Side-chain swaps in a nanobody against an Arthrobacter universal stress protein

Target, a universal stress protein from Arthrobacter: MVEPAQFKKIVVGVDGSDSSVQALLQAQALAVPLGATLEAVTCWEIPQLYDRYVVLQADDFRDSAEKVQQDALTRAFGNEVPRNVTARLVHGSPKSALIEESKSASMLVLGRRGHGRFAGHLFGSVSSSLVVHAHCPVLVVQLPDAGEASSA

Starting nanobody, numbered sequentially along the chain: QVQLQESGGGLVQAGGSLRLSCAASERSLSIYGVGWFRQAPGREREFLAQIALGLGKPYYAESVKDRTTISRDNAKNTVYLEMNNLNADDTGIYFCAASSYMYSSDPSHYDYWGQGTQVTVSS

Predicted structure:
């Protein structure tokens, strides 16, 4: 029996937005039939100007990122995370971190928008950058706007 | 440099329980999970359990989840593994390890490893 090349790892950027939860769901729907692992990646940063409180401030940002990721996984998969799913936290810029992750991923999956303030834009700043700079195929997942289903 | 120190190994009677401790020498911002693995003679390391350091959510290998508990003491920077109803197949070296992964059973995702503690189950 000759097996074709298979997707090995699909990476999903997760920031806690509804779009990132949809990205998790869509990525898993692809990962299962392809026999791929799914790696959820959530980034956190320490604000530029903190000095003597670094350890306390770092713990707060890290713990918040952990909560964001756990909540997203629970929203996507319930209380039991599928066996092919792993979850990773990364200290750093989402753009830089996900570009680096794309070097070992078969595909990168992102929500079209994150927690950005510019809701009218087609893409968030992270997804826009990764479409240009990623080292693997990028899938951008849309979330229908509330009220988009109104057709009366 | 993060150093991990296991303790609590030794001789245990079949049907008994173990409680292992994993103390970290310092905190690191790059460590998000601590896991326990074991290695029986002539076998590969086997994932047992992991705990996320922030919220303390545990994850277990299917083979041991019904008799295993992983927990964390925030004040002591220590992670514990409890396992009940031991048998001879549980004999081996038990390792704690730290990872940048909050959730992974893959040993290659763990960057720091303790030296291991021997657990021997007698009949």
């Amino acid at each position: 029996m000759v097996e074709p090349a298979q997707f090995k790892k699909i990476v999903v950027g997760v920031d806690g937005s509804d779009s990132s939860v949809q990205a998790l769901l869509q990525a898993q729907a692809l990962a299962v039939p392809l026999g791929a692992t799914l790696e959820a990646v959530t980034c956190w940063e320490i604000p530029q100007l903190y000095d003597r409180y670094v350890v306390l401030q770092a713990d707060d940002f890290r713990d918040s990122a952990e909560k964001v990721q756990q909540d997203a996984l629970t929203r996507a998969f319930g209380n039991e995370v599928p066996r092919n799913v792993t979850a990773r936290l990364v200290h750093g810029s989402p753009k830089s971190a996900l570009i680096e992750e794309s070097k070992s991923a078969s595909m990168l999956v992102l929500g079209r928008r994150g927690h950005g303030r510019f809701a009218g834009h087609l893409f968030g700043s992270v997804s826009s950058s990764l479409v240009v700079h990623a080292h693997c195929p990028v899938l951008v997942v849309q979330l229908p706007d509330a009220g988009e289903a109104s057709s009366a | 440099q993060v150093q991990l120190q296991e303790s609590g190994g030794g001789l245990v009677q079949a049907g008994g329980s173990l409680r292992l401790s994993c103390a970290a020498s310092e905190r690191s911002l790059s460590i998000y999970g601590v896991g326990w693995f074991r290695q029986a003679p002539g076998r590969e390391r086997e994932f047992l359990a992991q705990i996320a350091l922030g919220l303390g959510k545990p994850y277990y290998a299917e083979s041991v989840k019904d008799r295993t508990t992983i927990s964390r003491d925030n004040a002591k920077n220590t992670v514990y593994l409890e396992m009940n109803n031991l048998n001879a197949d549980d004999t081996g070296i038990y390792f704690c390890a730290a990872s940048s992964y909050m959730y992974s059973s893959d040993p290659s995702h763990y960057d720091y490893w303790g030296q291991g503690t021997q657990v021997t189950v007698s009949s």

All structures and binding effects described here were predicted by computation, not measured in a laboratory.

Step 1. Nanobody leucine 55 (CDR2) was changed to glutamine, and tyrosine 103 (CDR3) to phenylalanine. Leu55 had lain against target Glu66, Lys67 and Gln70, with a backbone hydrogen bond to Glu66; Tyr103 had contacted target Val81, Val85 and Thr86 and paired backbones with Ala87. The variant was predicted to perform worse than the starting design, which remained the working design. No reliable pose emerged, leaving the cause uncertain.

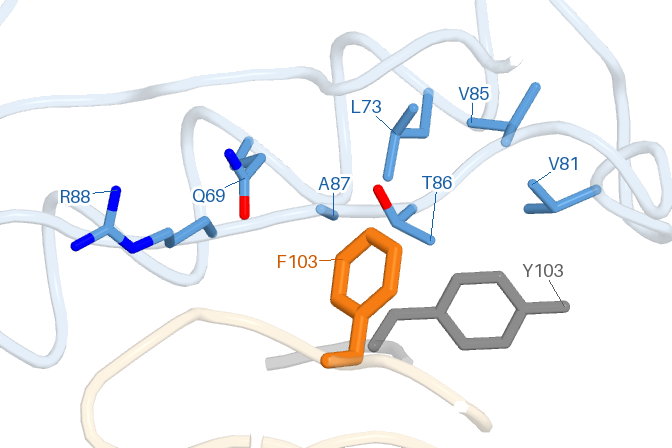
Tyrosine 103 to phenylalanine, overlaid on the earlier pose near target Val81, Val85 and Ala87, with the old side chain gray, the new one orange and target residues blue. Dashes in these pictures mark polar contacts in a single prediction; the description keeps to bonds found in a majority of the models.

Step 2. Tyrosine 101 (CDR3) was changed to arginine, and tyrosine 103 to tryptophan. Tyr101 had hydrogen-bonded to target Glu39 and rested on Thr86 and Arg88, while Tyr103 lay along the same strand. Given these swaps, diminished binding was expected, and neither was kept. The complex could not be placed confidently; repulsion from target Arg88 or the bulk of tryptophan may have contributed.

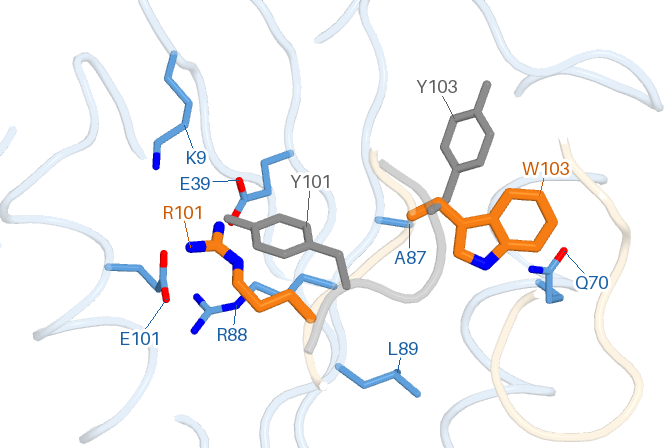
Tyrosine 101 to arginine and tyrosine 103 to tryptophan, overlaid on the earlier pose near target Glu39, Gln70 and Arg88.

Step 3. Tyrosine 32 (CDR1) and tyrosine 101 were each changed to asparagine. Tyr32 had hydrogen-bonded to target Trp44 and contacted Arg62 and Leu89; Tyr101 had spanned target Glu39, Thr86 and Arg88. Predicted binding improved greatly, and this became the working design. Asn32 hydrogen-bonded to the target's Leu89 backbone, and Asn101 to Glu39 and Thr86. Nanobody Ile31 also gained a backbone hydrogen bond to target Arg62. Smaller polar residues may have let the loops settle against the strand, though neither swap was tested alone.

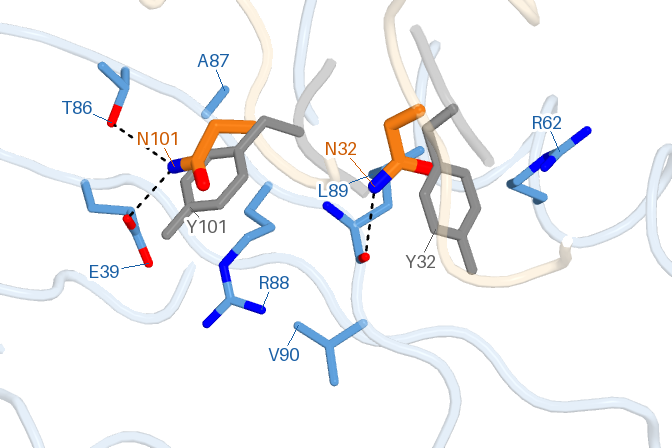
Tyrosines 32 and 101 to asparagine, with target Glu39, Thr86, Arg88 and Leu89.

Step 4. Leucine 55 was changed to glycine, and lysine 57 (CDR2) to arginine. Both had rested on the target helix, Leu55 across Glu66, Lys67 and Gln70, and Lys57 on Gln70. The variant was modelled as a far worse binder than the working design and was dropped. Gly55 only grazed target Glu66, and Arg57 only brushed Gln70 and Asn79. Removing the leucine side chain probably cost CDR2 its hold on the helix.

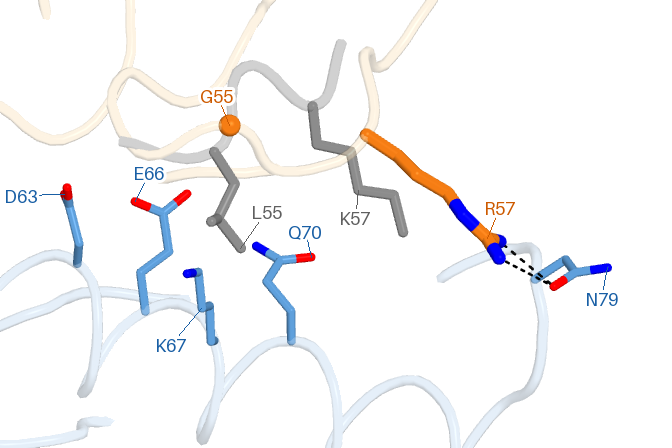
Leucine 55 to glycine and lysine 57 to arginine, with target Glu66, Lys67, Gln70 and Asn79.

Step 5. Leucine 55 was changed to methionine, and tyrosine 103 to isoleucine. Leu55 had covered the target helix, and Tyr103 by now hydrogen-bonded to target Gln70 and lay against Leu73, Val81 and Ala87. Judged against the working design, the pair conferred greatly diminished predicted binding and was discarded. No dependable pose was found. Both replacements were hydrophobic, suggesting that shape or the tyrosine hydroxyl also mattered.

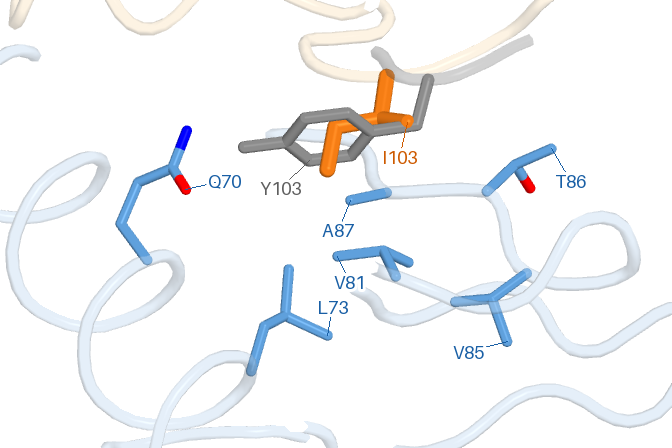
Tyrosine 103 to isoleucine, with target Gln70, Leu73, Val81 and Ala87.

Step 6. Serine 28 (CDR1) was changed to isoleucine, and asparagine 32 to aspartate. Ser28 had made a backbone hydrogen bond to target Arg62, and Asn32 had bonded to the target's Leu89 backbone. The swaps pushed predicted binding sharply downward and were not retained. The pose was too uncertain to assign contacts. Isoleucine may have crowded the loop, and aspartate lacks asparagine's hydrogen-bond donor.

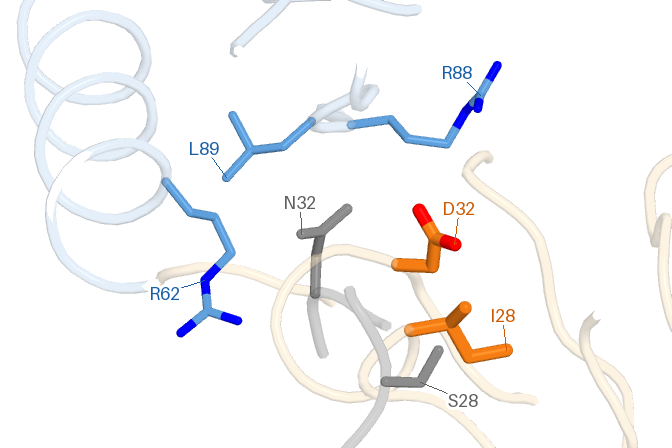
Serine 28 to isoleucine and asparagine 32 to aspartate, with target Arg62, Arg88 and Leu89.

Step 7. Serine 28 was changed to threonine, and leucine 55 to proline. Their backbones had hydrogen-bonded to target Arg62 and Glu66, respectively. The variant was predicted to perform far worse than the working design, which stood. Thr28 hardly reached Arg62. Pro55 touched target Asp63 and Glu66 but lost Lys67 and Gln70. Proline has no backbone NH to donate, and a new bond from nanobody Gly56 to Glu66 apparently did not compensate for the losses.

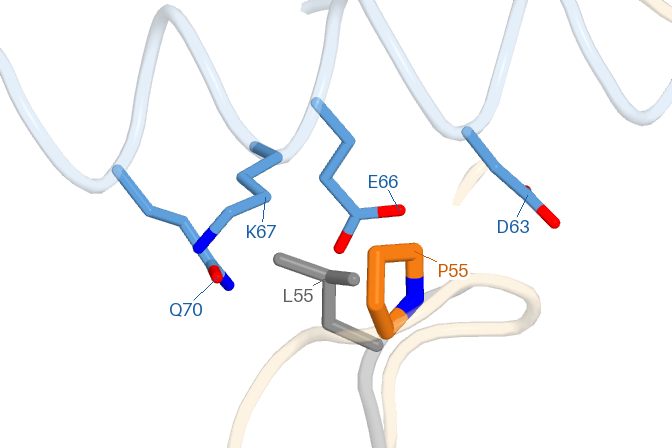
Leucine 55 to proline, with target Asp63, Glu66, Lys67 and Gln70.

Step 8. Leucine 55 was changed to tyrosine, and tyrosine 103 to valine. The old residues had both contacted target Gln70, with Tyr103 also reaching Leu73 and Val81. Given this pair, much diminished binding was expected, and it was set aside. No trustworthy pose resulted. Valine was plausibly too short to bridge the target's helix and strand, although tyrosine at 55 may also have fitted poorly.

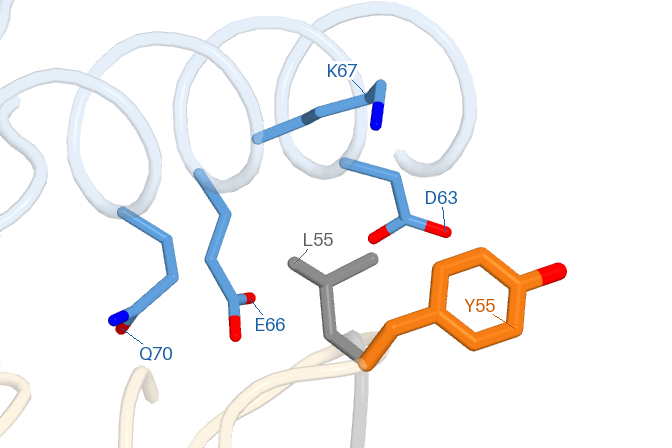
Leucine 55 to tyrosine, overlaid on the earlier pose near target Glu66, Lys67 and Gln70.

Step 9. Leucine 55 was changed to glutamine, and tyrosine 103 to tryptophan. Leu55 had lain on the target helix, and Tyr103 between target Gln70 and Val81. Predicted binding worsened greatly, and the working design stayed. Again the nanobody found no settled position. Each swap had already appeared in a poorer variant, but neither had been isolated, so either or both could have been responsible.

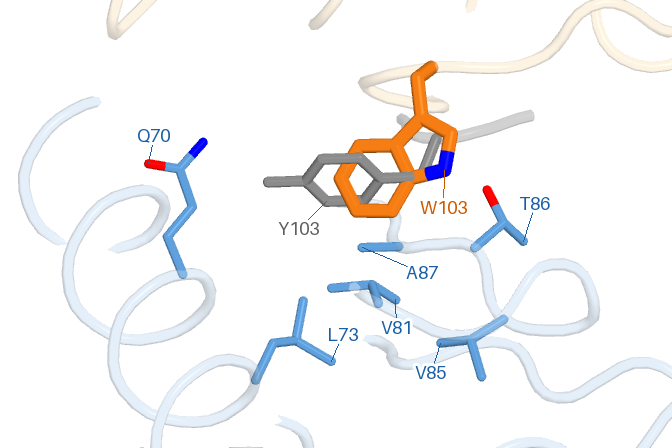
Tyrosine 103 to tryptophan, with target Gln70, Leu73, Val81 and Ala87.

Step 10. Alanine 52 (CDR2) was changed to serine, and methionine 102 (CDR3) to arginine. Ala52 had scarcely touched target Glu66; Met102 had contacted Glu66, Ala87 and Leu89 and paired backbones with Ala87. The variant was modelled as a better binder and became the working design. Ser52 hydrogen-bonded to Glu66. Arg102 kept the backbone pairing, formed a salt bridge with Glu66 and hydrogen-bonded to target Gln69 and Gln70, while nanobody Tyr103 lost target Leu73. Together, the new donors probably suited this acidic, polar helix face.

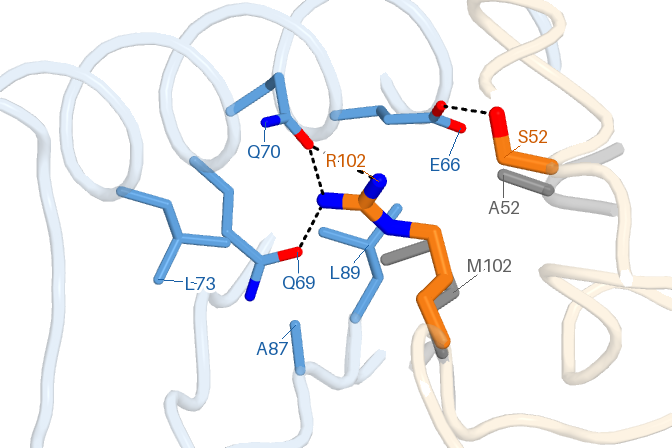
Alanine 52 to serine and methionine 102 to arginine, with target Glu66, Gln69, Gln70 and Ala87.

Step 11. Leucine 55 was changed to phenylalanine, and lysine 57 to arginine. Both had touched target Gln70, and Leu55 also Glu66 and Lys67. Judged against the working design, the swaps conferred diminished predicted binding and were not adopted. Phe55 kept the Glu66 and Lys67 contacts but lost Gln70, on which Arg57 still rested. The flat ring may have followed the helix less closely than leucine, though a cost from arginine could not be excluded.

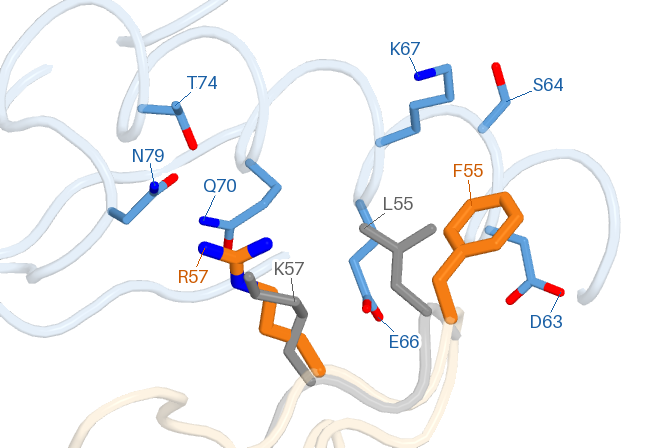
Leucine 55 to phenylalanine and lysine 57 to arginine, with target Glu66, Lys67 and Gln70.

Step 12. Arginine 27 was changed to threonine, and leucine 29 to alanine, both in CDR1. Arg27 had formed a salt bridge with target Asp63, despite lying against the like-charged Arg62, and Leu29 had rested on target Trp44. The pair drove predicted binding steeply downward and was rejected. No credible pose remained, probably because a charge pair and a hydrophobic contact were removed together.

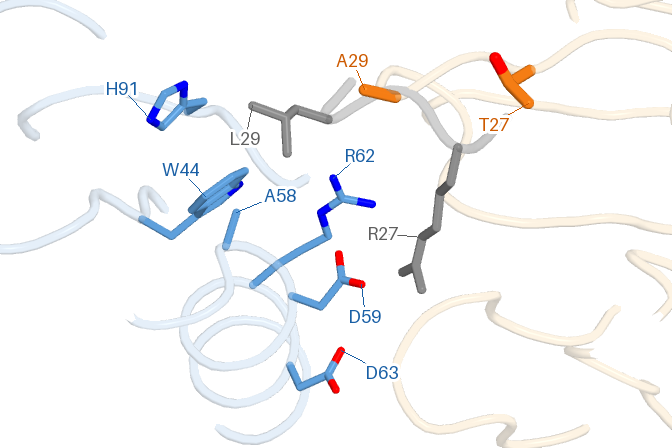
Arginine 27 to threonine and leucine 29 to alanine, with target Trp44, Asp59, Arg62 and Asp63.

Step 13. Glycine 54 (CDR2) was changed to serine, and asparagine 101 to aspartate. Gly54 had made a backbone hydrogen bond to target Glu66; Asn101 had bonded to target Glu39 and contacted Arg88. The variant was predicted to perform far worse than the working design and was dropped. Its placement was unreliable. Aspartate may have been repelled by Glu39, or serine may have strained the CDR2 turn.

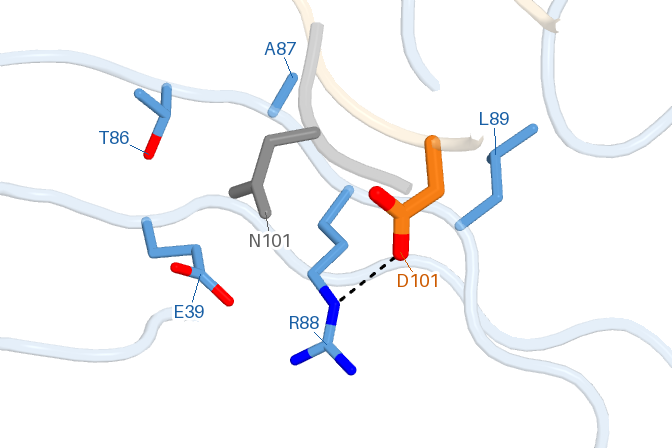
Asparagine 101 to aspartate, with target Glu39, Thr86 and Arg88.

Step 14. Asparagine 32 was changed to aspartate, and asparagine 101 back to tyrosine. They had hydrogen-bonded to the target's Leu89 backbone and Glu39, respectively. Given these swaps, essentially unaltered binding was expected, and the working design kept both asparagines. Both bonds disappeared, but Asp32 still touched Leu89 and Tyr101 lay on Glu39 and Arg88. Nanobody Lys65 regained a salt bridge with target Glu80, perhaps offsetting the loss. Neither asparagine therefore seemed indispensable, and Ile28 became the likelier cause in step 6.

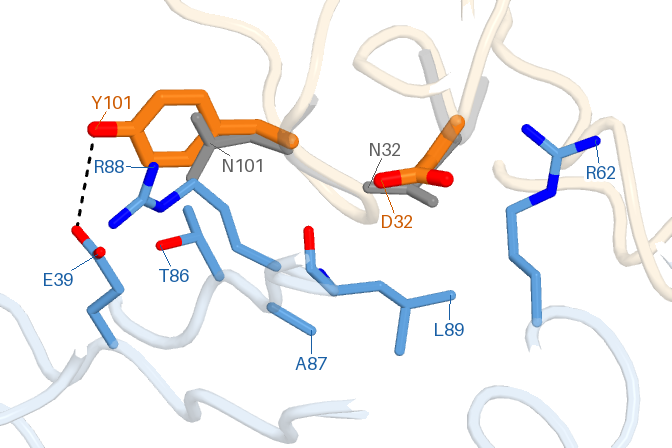
Asparagine 32 to aspartate and asparagine 101 to tyrosine, with target Glu39, Arg88 and Leu89.

Step 15. Isoleucine 31 was changed to tyrosine, and glycine 33 to alanine, both in CDR1. Ile31 had made a backbone hydrogen bond to target Arg62, while Gly33 had no lasting target contact. Predicted binding improved, and both swaps were kept. Neither residue gained a contact, so the effect was probably indirect, through loop shape. Nanobody Asn32 now bonded to target Glu66, Ser100 paired backbones with target Leu89, and Asn101 bonded to the target's Ala87 backbone, although Gly54 lost its bond to Glu66.

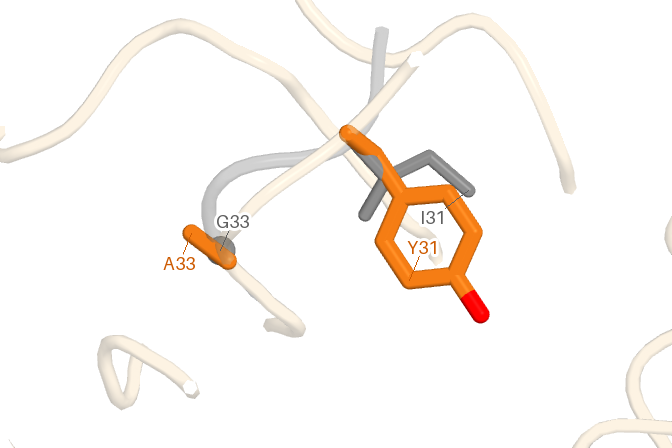
Isoleucine 31 to tyrosine and glycine 33 to alanine, with no target residue near enough to be drawn.

The best design combined the swaps of steps 3, 10 and 15, had a confidently modelled interface and was predicted to bind far better than the starting nanobody.

Final sequence: QVQLQESGGGLVQAGGSLRLSCAASERSLSYNAVGWFRQAPGREREFLAQISLGLGKPYYAESVKDRTTISRDNAKNTVYLEMNNLNADDTGIYFCAASSNRYSSDPSHYDYWGQGTQVTVSS

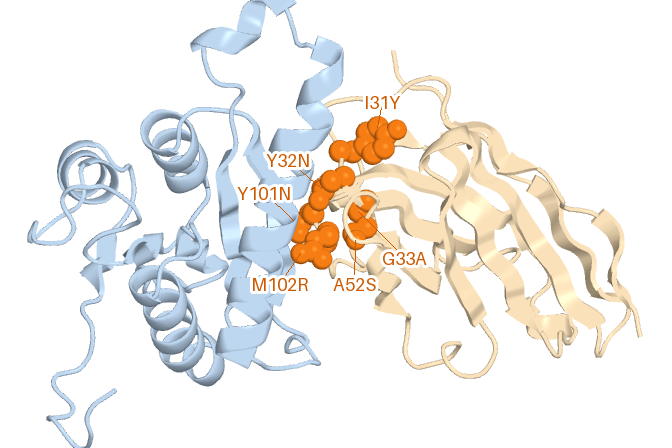
The final complex, with the target pale blue, the nanobody pale orange and side chains that differ from the start shown as orange spheres.

Overall, the predictions favored a binder that gripped both the target's helix around Glu66 and its strand from Thr86 to Leu89. Along the strand, nanobody Ser100 and Arg102 paired backbones with the target, and position 101 suited a neutral residue, asparagine or tyrosine, beside target Glu39 and Arg88. The helix favored hydrogen-bond donors: nanobody Asn32 and Ser52 for Glu66, and Arg102 and Tyr103 for Gln70, although the Arg102 salt bridge did not persist in the final model. Hydrophobic contact came from nanobody Leu55 on the helix, Leu29 on target Trp44 and Ala58, and Tyr103 on target Val81. Nanobody Arg27 supplied a positive charge for target Asp59 or Asp63.

The predictions argued against replacing nanobody Leu55 or Tyr103, putting a charge at 101, placing a branched residue at 28, or shortening Arg27 and Leu29 together. Because all swaps came in pairs, these preferences for single positions remained inferences.